# Point mutations in a minibinder against TsaE

The target is the tRNA threonylcarbamoyladenosine biosynthesis protein TsaE from the Patescibacteria group: MKYEVKNLEELRAVADSVLRSFIEMPQKSNATVVGLSGDLGAGKTAFTKCVASILGINEVVTSPTFVLEKGYAIPRGSLLGERFTKLIHIDAYRLESEKEMQALEWEALLLDEHNLIFIEWPEQVKGVLPKDIIMISFQYVDEGVRSVTVE

The starting design is a 90-residue minibinder: SKEFRKAWKLFSSEDLEKMWELFLKMARENGVKTYKQLSSKEGFKKYFEKLKKVLKENGFNLSEEQAELAHKVMVLKFKEDYIFEGLPDQ

Predicted structure:
Amino acid sequence: MKYEVKNLEELRAVADSVLRSFIEMPQKSNATVVGLSGDLGAGKTAFTKCVASILGINEVVTSPTFVLEKGYAIPRGSLLGERFTKLIHIDAYRLESEKEMQALEWEALLLDEHNLIFIEWPEQVKGVLPKDIIMISFQYVDEGVRSVTVE
Amino acid sequence: SKEFRKAWKLFSSEDLEKMWELFLKMARENGVKTYKQLSSKEGFKKYFEKLKKVLKENGFNLSEEQAELAHKVMVLKFKEDYIFEGLPDQ
């Protein structure tokens, strides 16, 4: 699906659509992983903030640019709170190899079916991403306008 | 970007997070809400000088080159985090 978004409200609508698609997904024995690709300022972090807001996360959400990973508790009464307990936000931009994902204990994160993982710059670590990853691509179109592709 | 990679070689993650928090505090205290205010020719220069002062007052003894890099990295991170909605009051 390809969307042209002109503001934060339209971006939030795409995030809502993606999250609601997980309601209908078969139960899995491992984490659900969403890859966010696109240049700086293309909308990756804004999308993740929309996701967190929809999930009822009231904490300030910012990209983990400098710390690689941040986790947030998903409230039990939220949209997906019966399925997921944590939103894990990873920024792989600084990583130079898949080996560096070991420092985040990536394998353990993947084994927990209650983890919903959003990873920015997934192409930096493509070799360790699960085959069933959902890829979302962000492209600059114009000032305030972005193209969002959900694969 | 090249700026983030250079910064990661020069600064610890802990120092970068502290500088980021100081940058956001400075931005709020000066009424900065948008990336455009930081990235304009006048804004970029003005807030570089203010950031240098705030960093020095908080124990960061950076060279001019290091301070320039830190400032550019914080402006780029502000773009990533706040380009759509701007900096909230809280």

The site consists largely of target loops. Target F66 is surrounded by side chains from binder helices 1, 2 and 5, and helix 1 also meets target Y93 and R94. Helix 5 runs past target L40 to a polar region around target K44 and T45. All structures and binding outcomes here are computational predictions, not measurements. Each variant is compared with the baseline, the best design up to that point.

## I to G at position 83

Relative to the starting design, this mutation strengthens the predicted interaction, and it is carried forward. In the binder's C-terminal loop, I83 only grazes target G41, while G83 lightly touches target G41 and R146. Elsewhere, binder K36 gains a salt bridge to target E143 and binder K79 meets target L40, although binder E80 loses some contacts. Glycine's flexibility may let the binder settle differently.

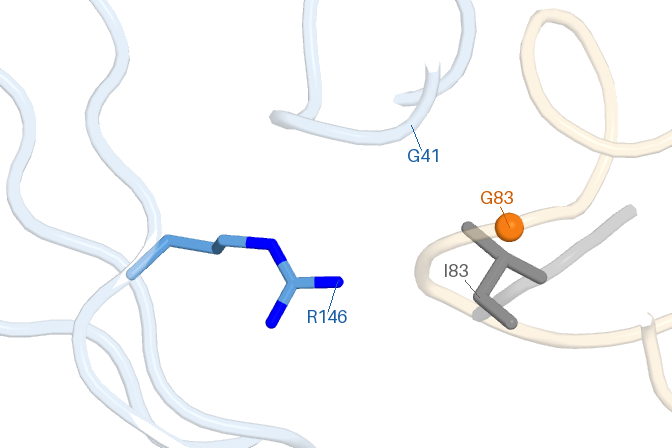
I to G at position 83, with the old side chain in gray, the new residue in orange and target G41 and R146 in blue. Each close-up shows one of several predicted models, with close polar atoms joined by dashes; the description keeps to bonds found in a majority of the models.

## E to P at position 80

Introduced into the baseline, proline produces a large loss in predicted binding. Binder E80, in helix 5, forms a salt bridge with target K44 and hydrogen bonds with target T45, whereas P80 retains only the packing against target L40. Losing these polar bonds probably contributes, and proline may also distort the helix. E80 stays.

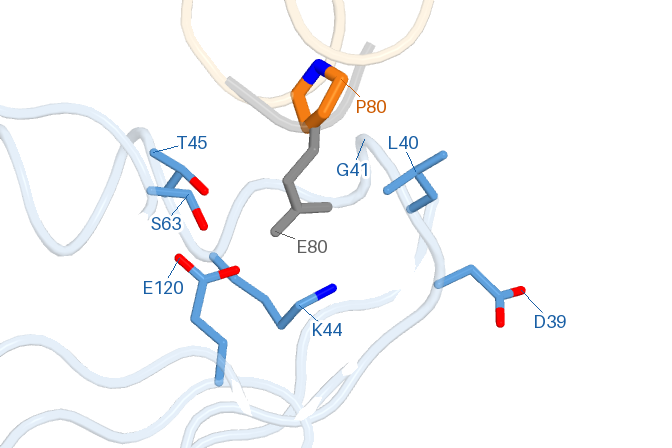
E to P at position 80, with target residues including L40, K44 and T45.

## S to M at position 1

The methionine variant's predicted affinity increases, and it becomes the baseline. At the binder's N-terminus, S1 touches target Y93 and hydrogen-bonds to it through the backbone. M1 gives up that bond but lies against target L40, Y93 and W121, suggesting that a longer nonpolar side chain covers this hydrophobic patch better. Binder E80 also regains a hydrogen bond to the backbone of target G41.

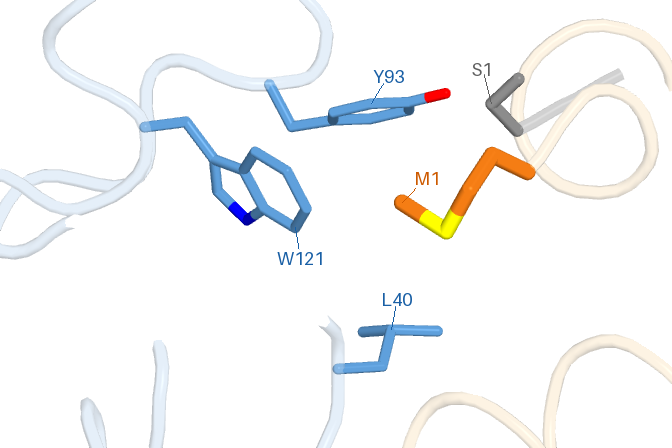
S to M at position 1, beside target L40, Y93 and W121.

## W to Y at position 20

The computed outcome is a gain in binding, and Y20 joins G83 and M1 in the baseline. Both rings, projecting from helix 2, only brush target F66, so direct contact does not explain the gain. The effect may be indirect: binder F4 now reaches target L40 and binder E80 engages target T45 more fully, though binder K77 loses its hydrogen bond to target T65.

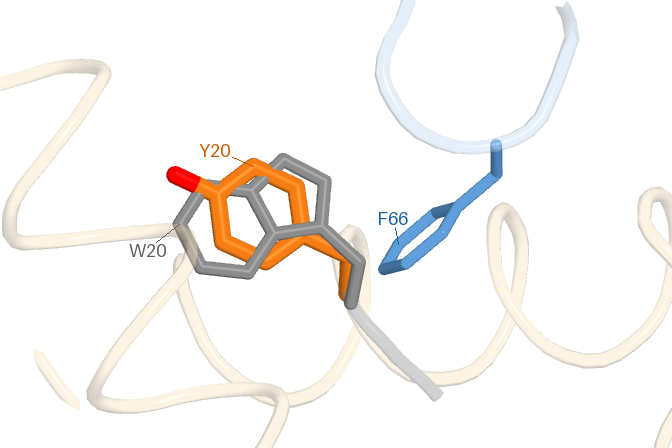
W to Y at position 20, near target F66.

## W to F at position 8

With phenylalanine here, the variant is expected to roughly equal the baseline in binding. Binder W8, in helix 1, rests against target Y93 and R94; F8 keeps R94 and exchanges Y93 for target F66. Binder F4 picks up the contact with target Y93, which may compensate. W8 is retained.

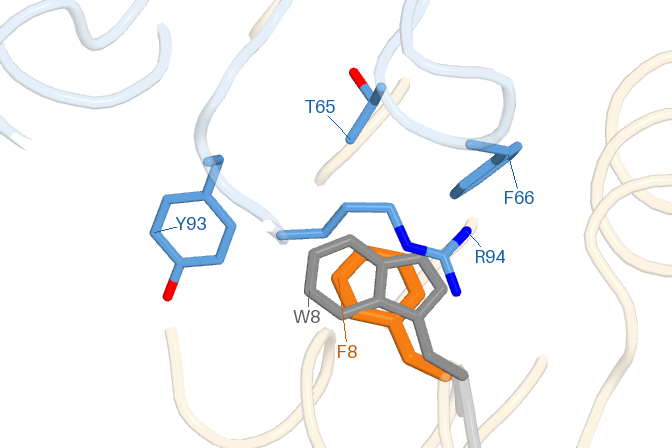
W to F at position 8, with target T65, F66, Y93 and R94.

## L to I at position 16

With isoleucine, the binder's modelled hold on the target loosens sharply, so L16 stays. Either isomer contacts target F66 from helix 2. Despite some new contacts elsewhere, however, binder M74 leaves that ring and binder E80 loses its salt bridge to target K44. Branching close to the backbone may disturb the packing enough to shift distant parts of the interface.

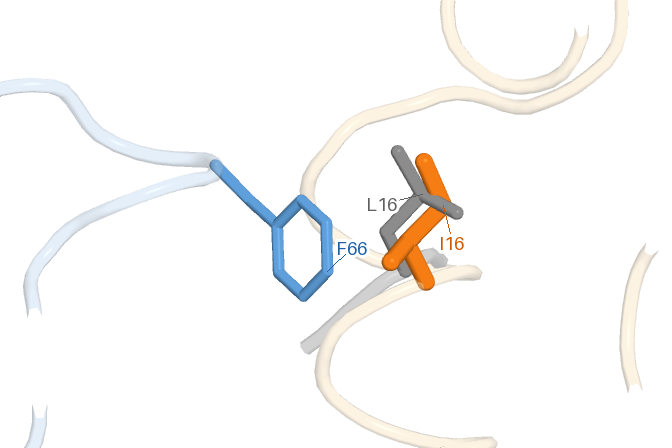
L to I at position 16, beside target F66.

## K to R at position 77

Relative to the baseline, arginine makes the predicted interaction weaker and is not adopted. Binder K77, in helix 5, lies along target T65 and F66 and hydrogen-bonds to the backbone of target S63. R77 adds a hydrogen bond to target T62, but loses the T65 contact and brings its positive charge near target K70. Repulsion and poorer packing plausibly outweigh the new bond.

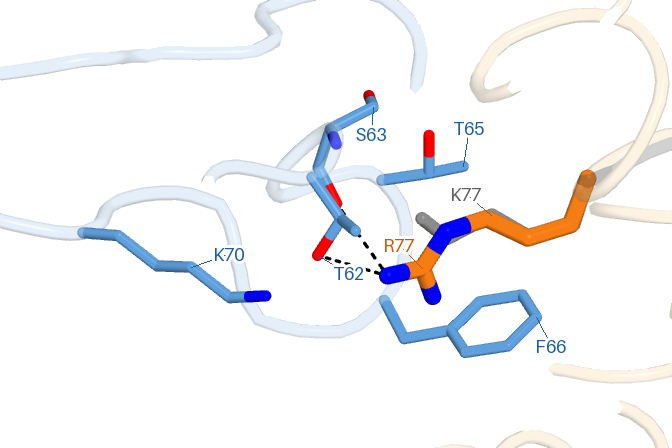
K to R at position 77, with target T62, S63, T65, F66 and K70.

## L to F at position 16

Placed in the baseline, phenylalanine produces a large loss in computed binding. Like leucine, it contacts target F66, but neighboring binder E17 moves off that ring and pairs with target K70, while binder F4 loses target L40. Together with the isoleucine result, this suggests that the position needs leucine's shape as well as its hydrophobicity. L16 remains.

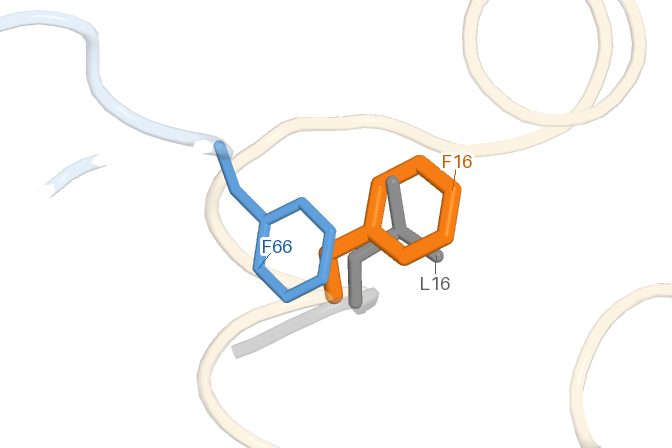
L to F at position 16, next to target F66.

## R to K at position 5

The lysine variant's predicted affinity is essentially maintained. Binder R5, in helix 1, forms a salt bridge with target E96, whereas K5 merely skims target Y93. The bridge therefore seems to contribute little, as is common for ion pairs that compete with water. The baseline keeps R5.

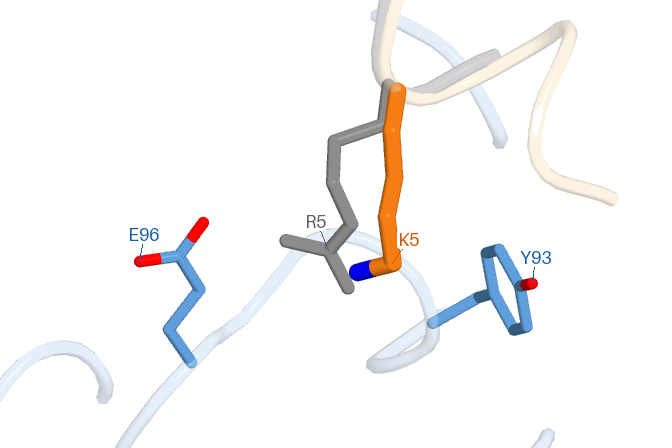
R to K at position 5, with target Y93 and E96.

## F to I at position 84

The modelled outcome is no real change in binding, and F84 is kept. From the binder's C-terminal loop, F84 spreads across target N7, L8, L11, A46, G144 and R146; I84 retains only A46 and R146. The broader coverage may be dispensable, or its loss may be offset as binder K77 regains its hydrogen bond to target T65 and binder E85 settles against target K49.

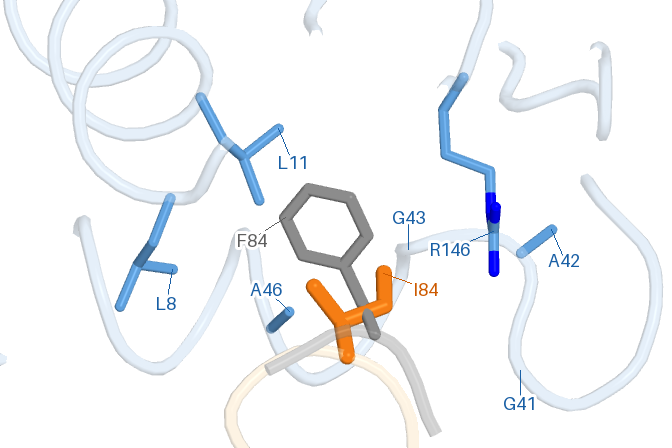
F to I at position 84, with target residues including L8, L11, A46 and R146.

## E to K at position 80

Given this charge reversal, the variant is expected to fall far short of the baseline in binding. Binder K80 forms salt bridges with target D91 and E120, but gives up glutamate's hydrogen bonds to target G41 and T45 and places a like charge beside target K44. As with proline, the loss suggests that this pocket favors a carboxylate, even with acidic residues nearby. E80 is retained.

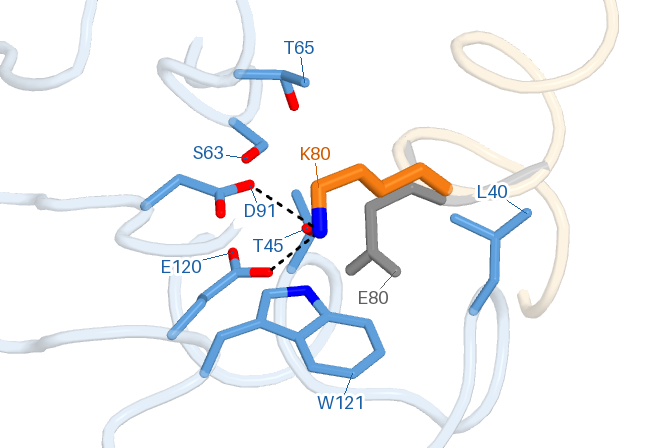
E to K at position 80, with target residues including T45, D91 and E120.

## R to Y at position 5

With tyrosine, the binder's predicted hold is about the same, and R5 stays. Y5 replaces the salt bridge to target E96 with packing against target Y93 and a hydrogen bond to its backbone. Since arginine, lysine and tyrosine fare alike with different contacts, the position appears permissive.

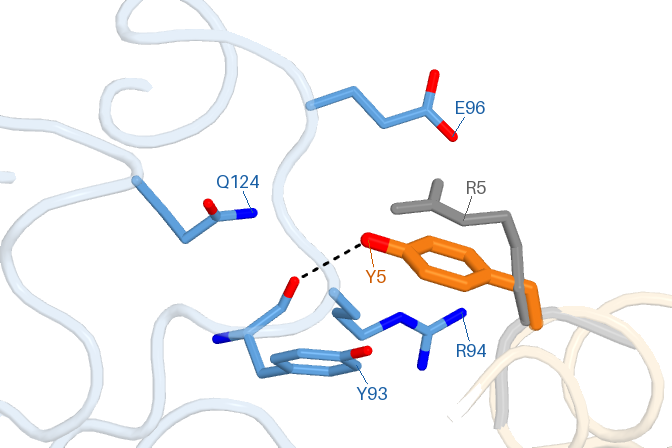
R to Y at position 5, with target Y93, R94, E96 and Q124.

## L to V at position 76

Compared with the baseline, valine weakens the computed interaction, so L76 is kept. Both residues touch target L40 from helix 5, but with V76, binder F4 loses that same partner and binder E80 loses its hydrogen bonds to the backbone of target G41 and T45. The shorter valine, which is also less suited to helices, may seat this segment less well.

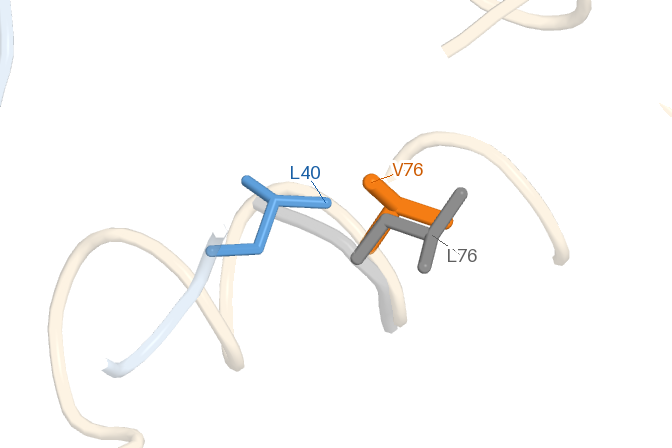
L to V at position 76, beside target L40.

## S to A at position 13

Introduced into the baseline, alanine produces no appreciable change in predicted binding. Binder S13, in helix 2, hydrogen-bonds to target R94 and the backbone of target F66, while A13 simply rests against F66. That nonpolar contact may make up for bonds of modest net value. S13 remains.

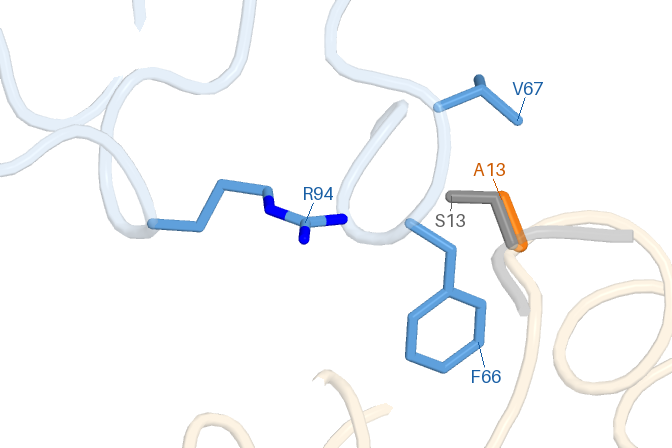
S to A at position 13, with target F66, V67 and R94.

## Y to F at position 20

The phenylalanine variant's predicted affinity decreases, and Y20 is retained. Either ring makes only marginal contact with target F66, which leaves the difference unexplained locally. Farther away, amid a few gained contacts, binder F4 loses target L40 and binder E80 loses its bonds to target G41 and K44. As tryptophan also fares worse than tyrosine, ring size and the hydroxyl may both help position the binder's helices.

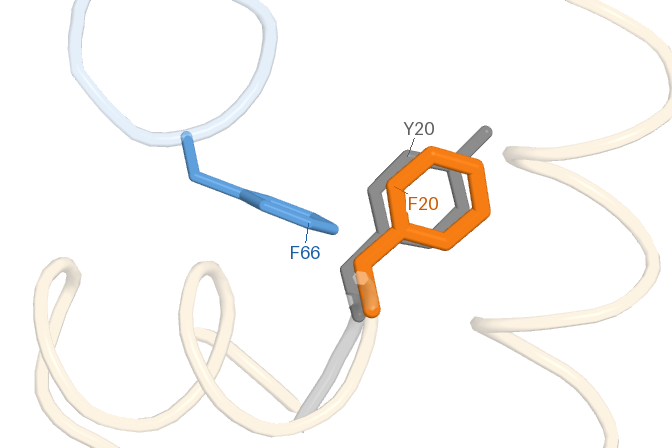
Y to F at position 20, near target F66.

## The resulting design

The best design overall combines I to G at position 83, S to M at position 1 and W to Y at position 20, and is predicted to bind far better than the start, with a confidently modelled interface.

Its sequence is: MKEFRKAWKLFSSEDLEKMYELFLKMARENGVKTYKQLSSKEGFKKYFEKLKKVLKENGFNLSEEQAELAHKVMVLKFKEDYGFEGLPDQ

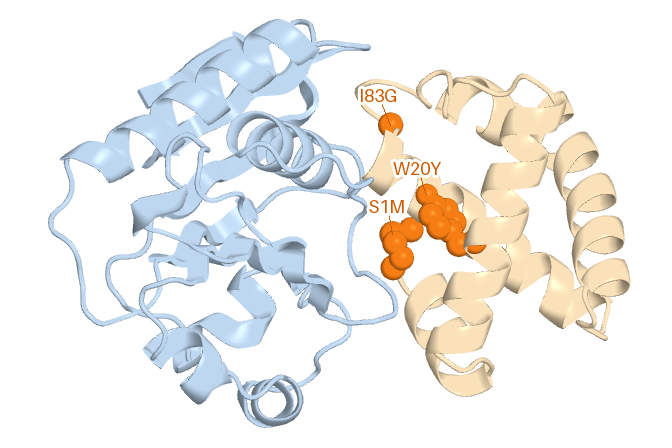
The whole final complex, with the target in pale blue, the binder in pale orange and the side chains that differ from the start as orange spheres.

## What the target favors

The predictions favor a binder that fits closely around target F66 and L40 and presents a carboxylate to target G41, K44 and T45. On the binder, this means leucine at 16 against F66, leucine at 76 against L40, glutamate at 80 in the polar pocket, and lysine at 77 along target T65 and F66. Binder F4, V73 and M74 complete the packing around F66, though they are untested by mutation. Methionine at 1 adds nonpolar contact, while tyrosine at 20 and glycine at 83 seem to help indirectly. Binder positions 5, 8, 13 and 84 tolerate the replacements tried.

The predictions most strongly disfavor proline or lysine at 80 and isoleucine or phenylalanine at 16, followed by valine at 76, arginine at 77 and phenylalanine at 20. At several of these positions even a chemically similar side chain lowers predicted binding, so shape deserves as much attention as charge and hydrophobicity.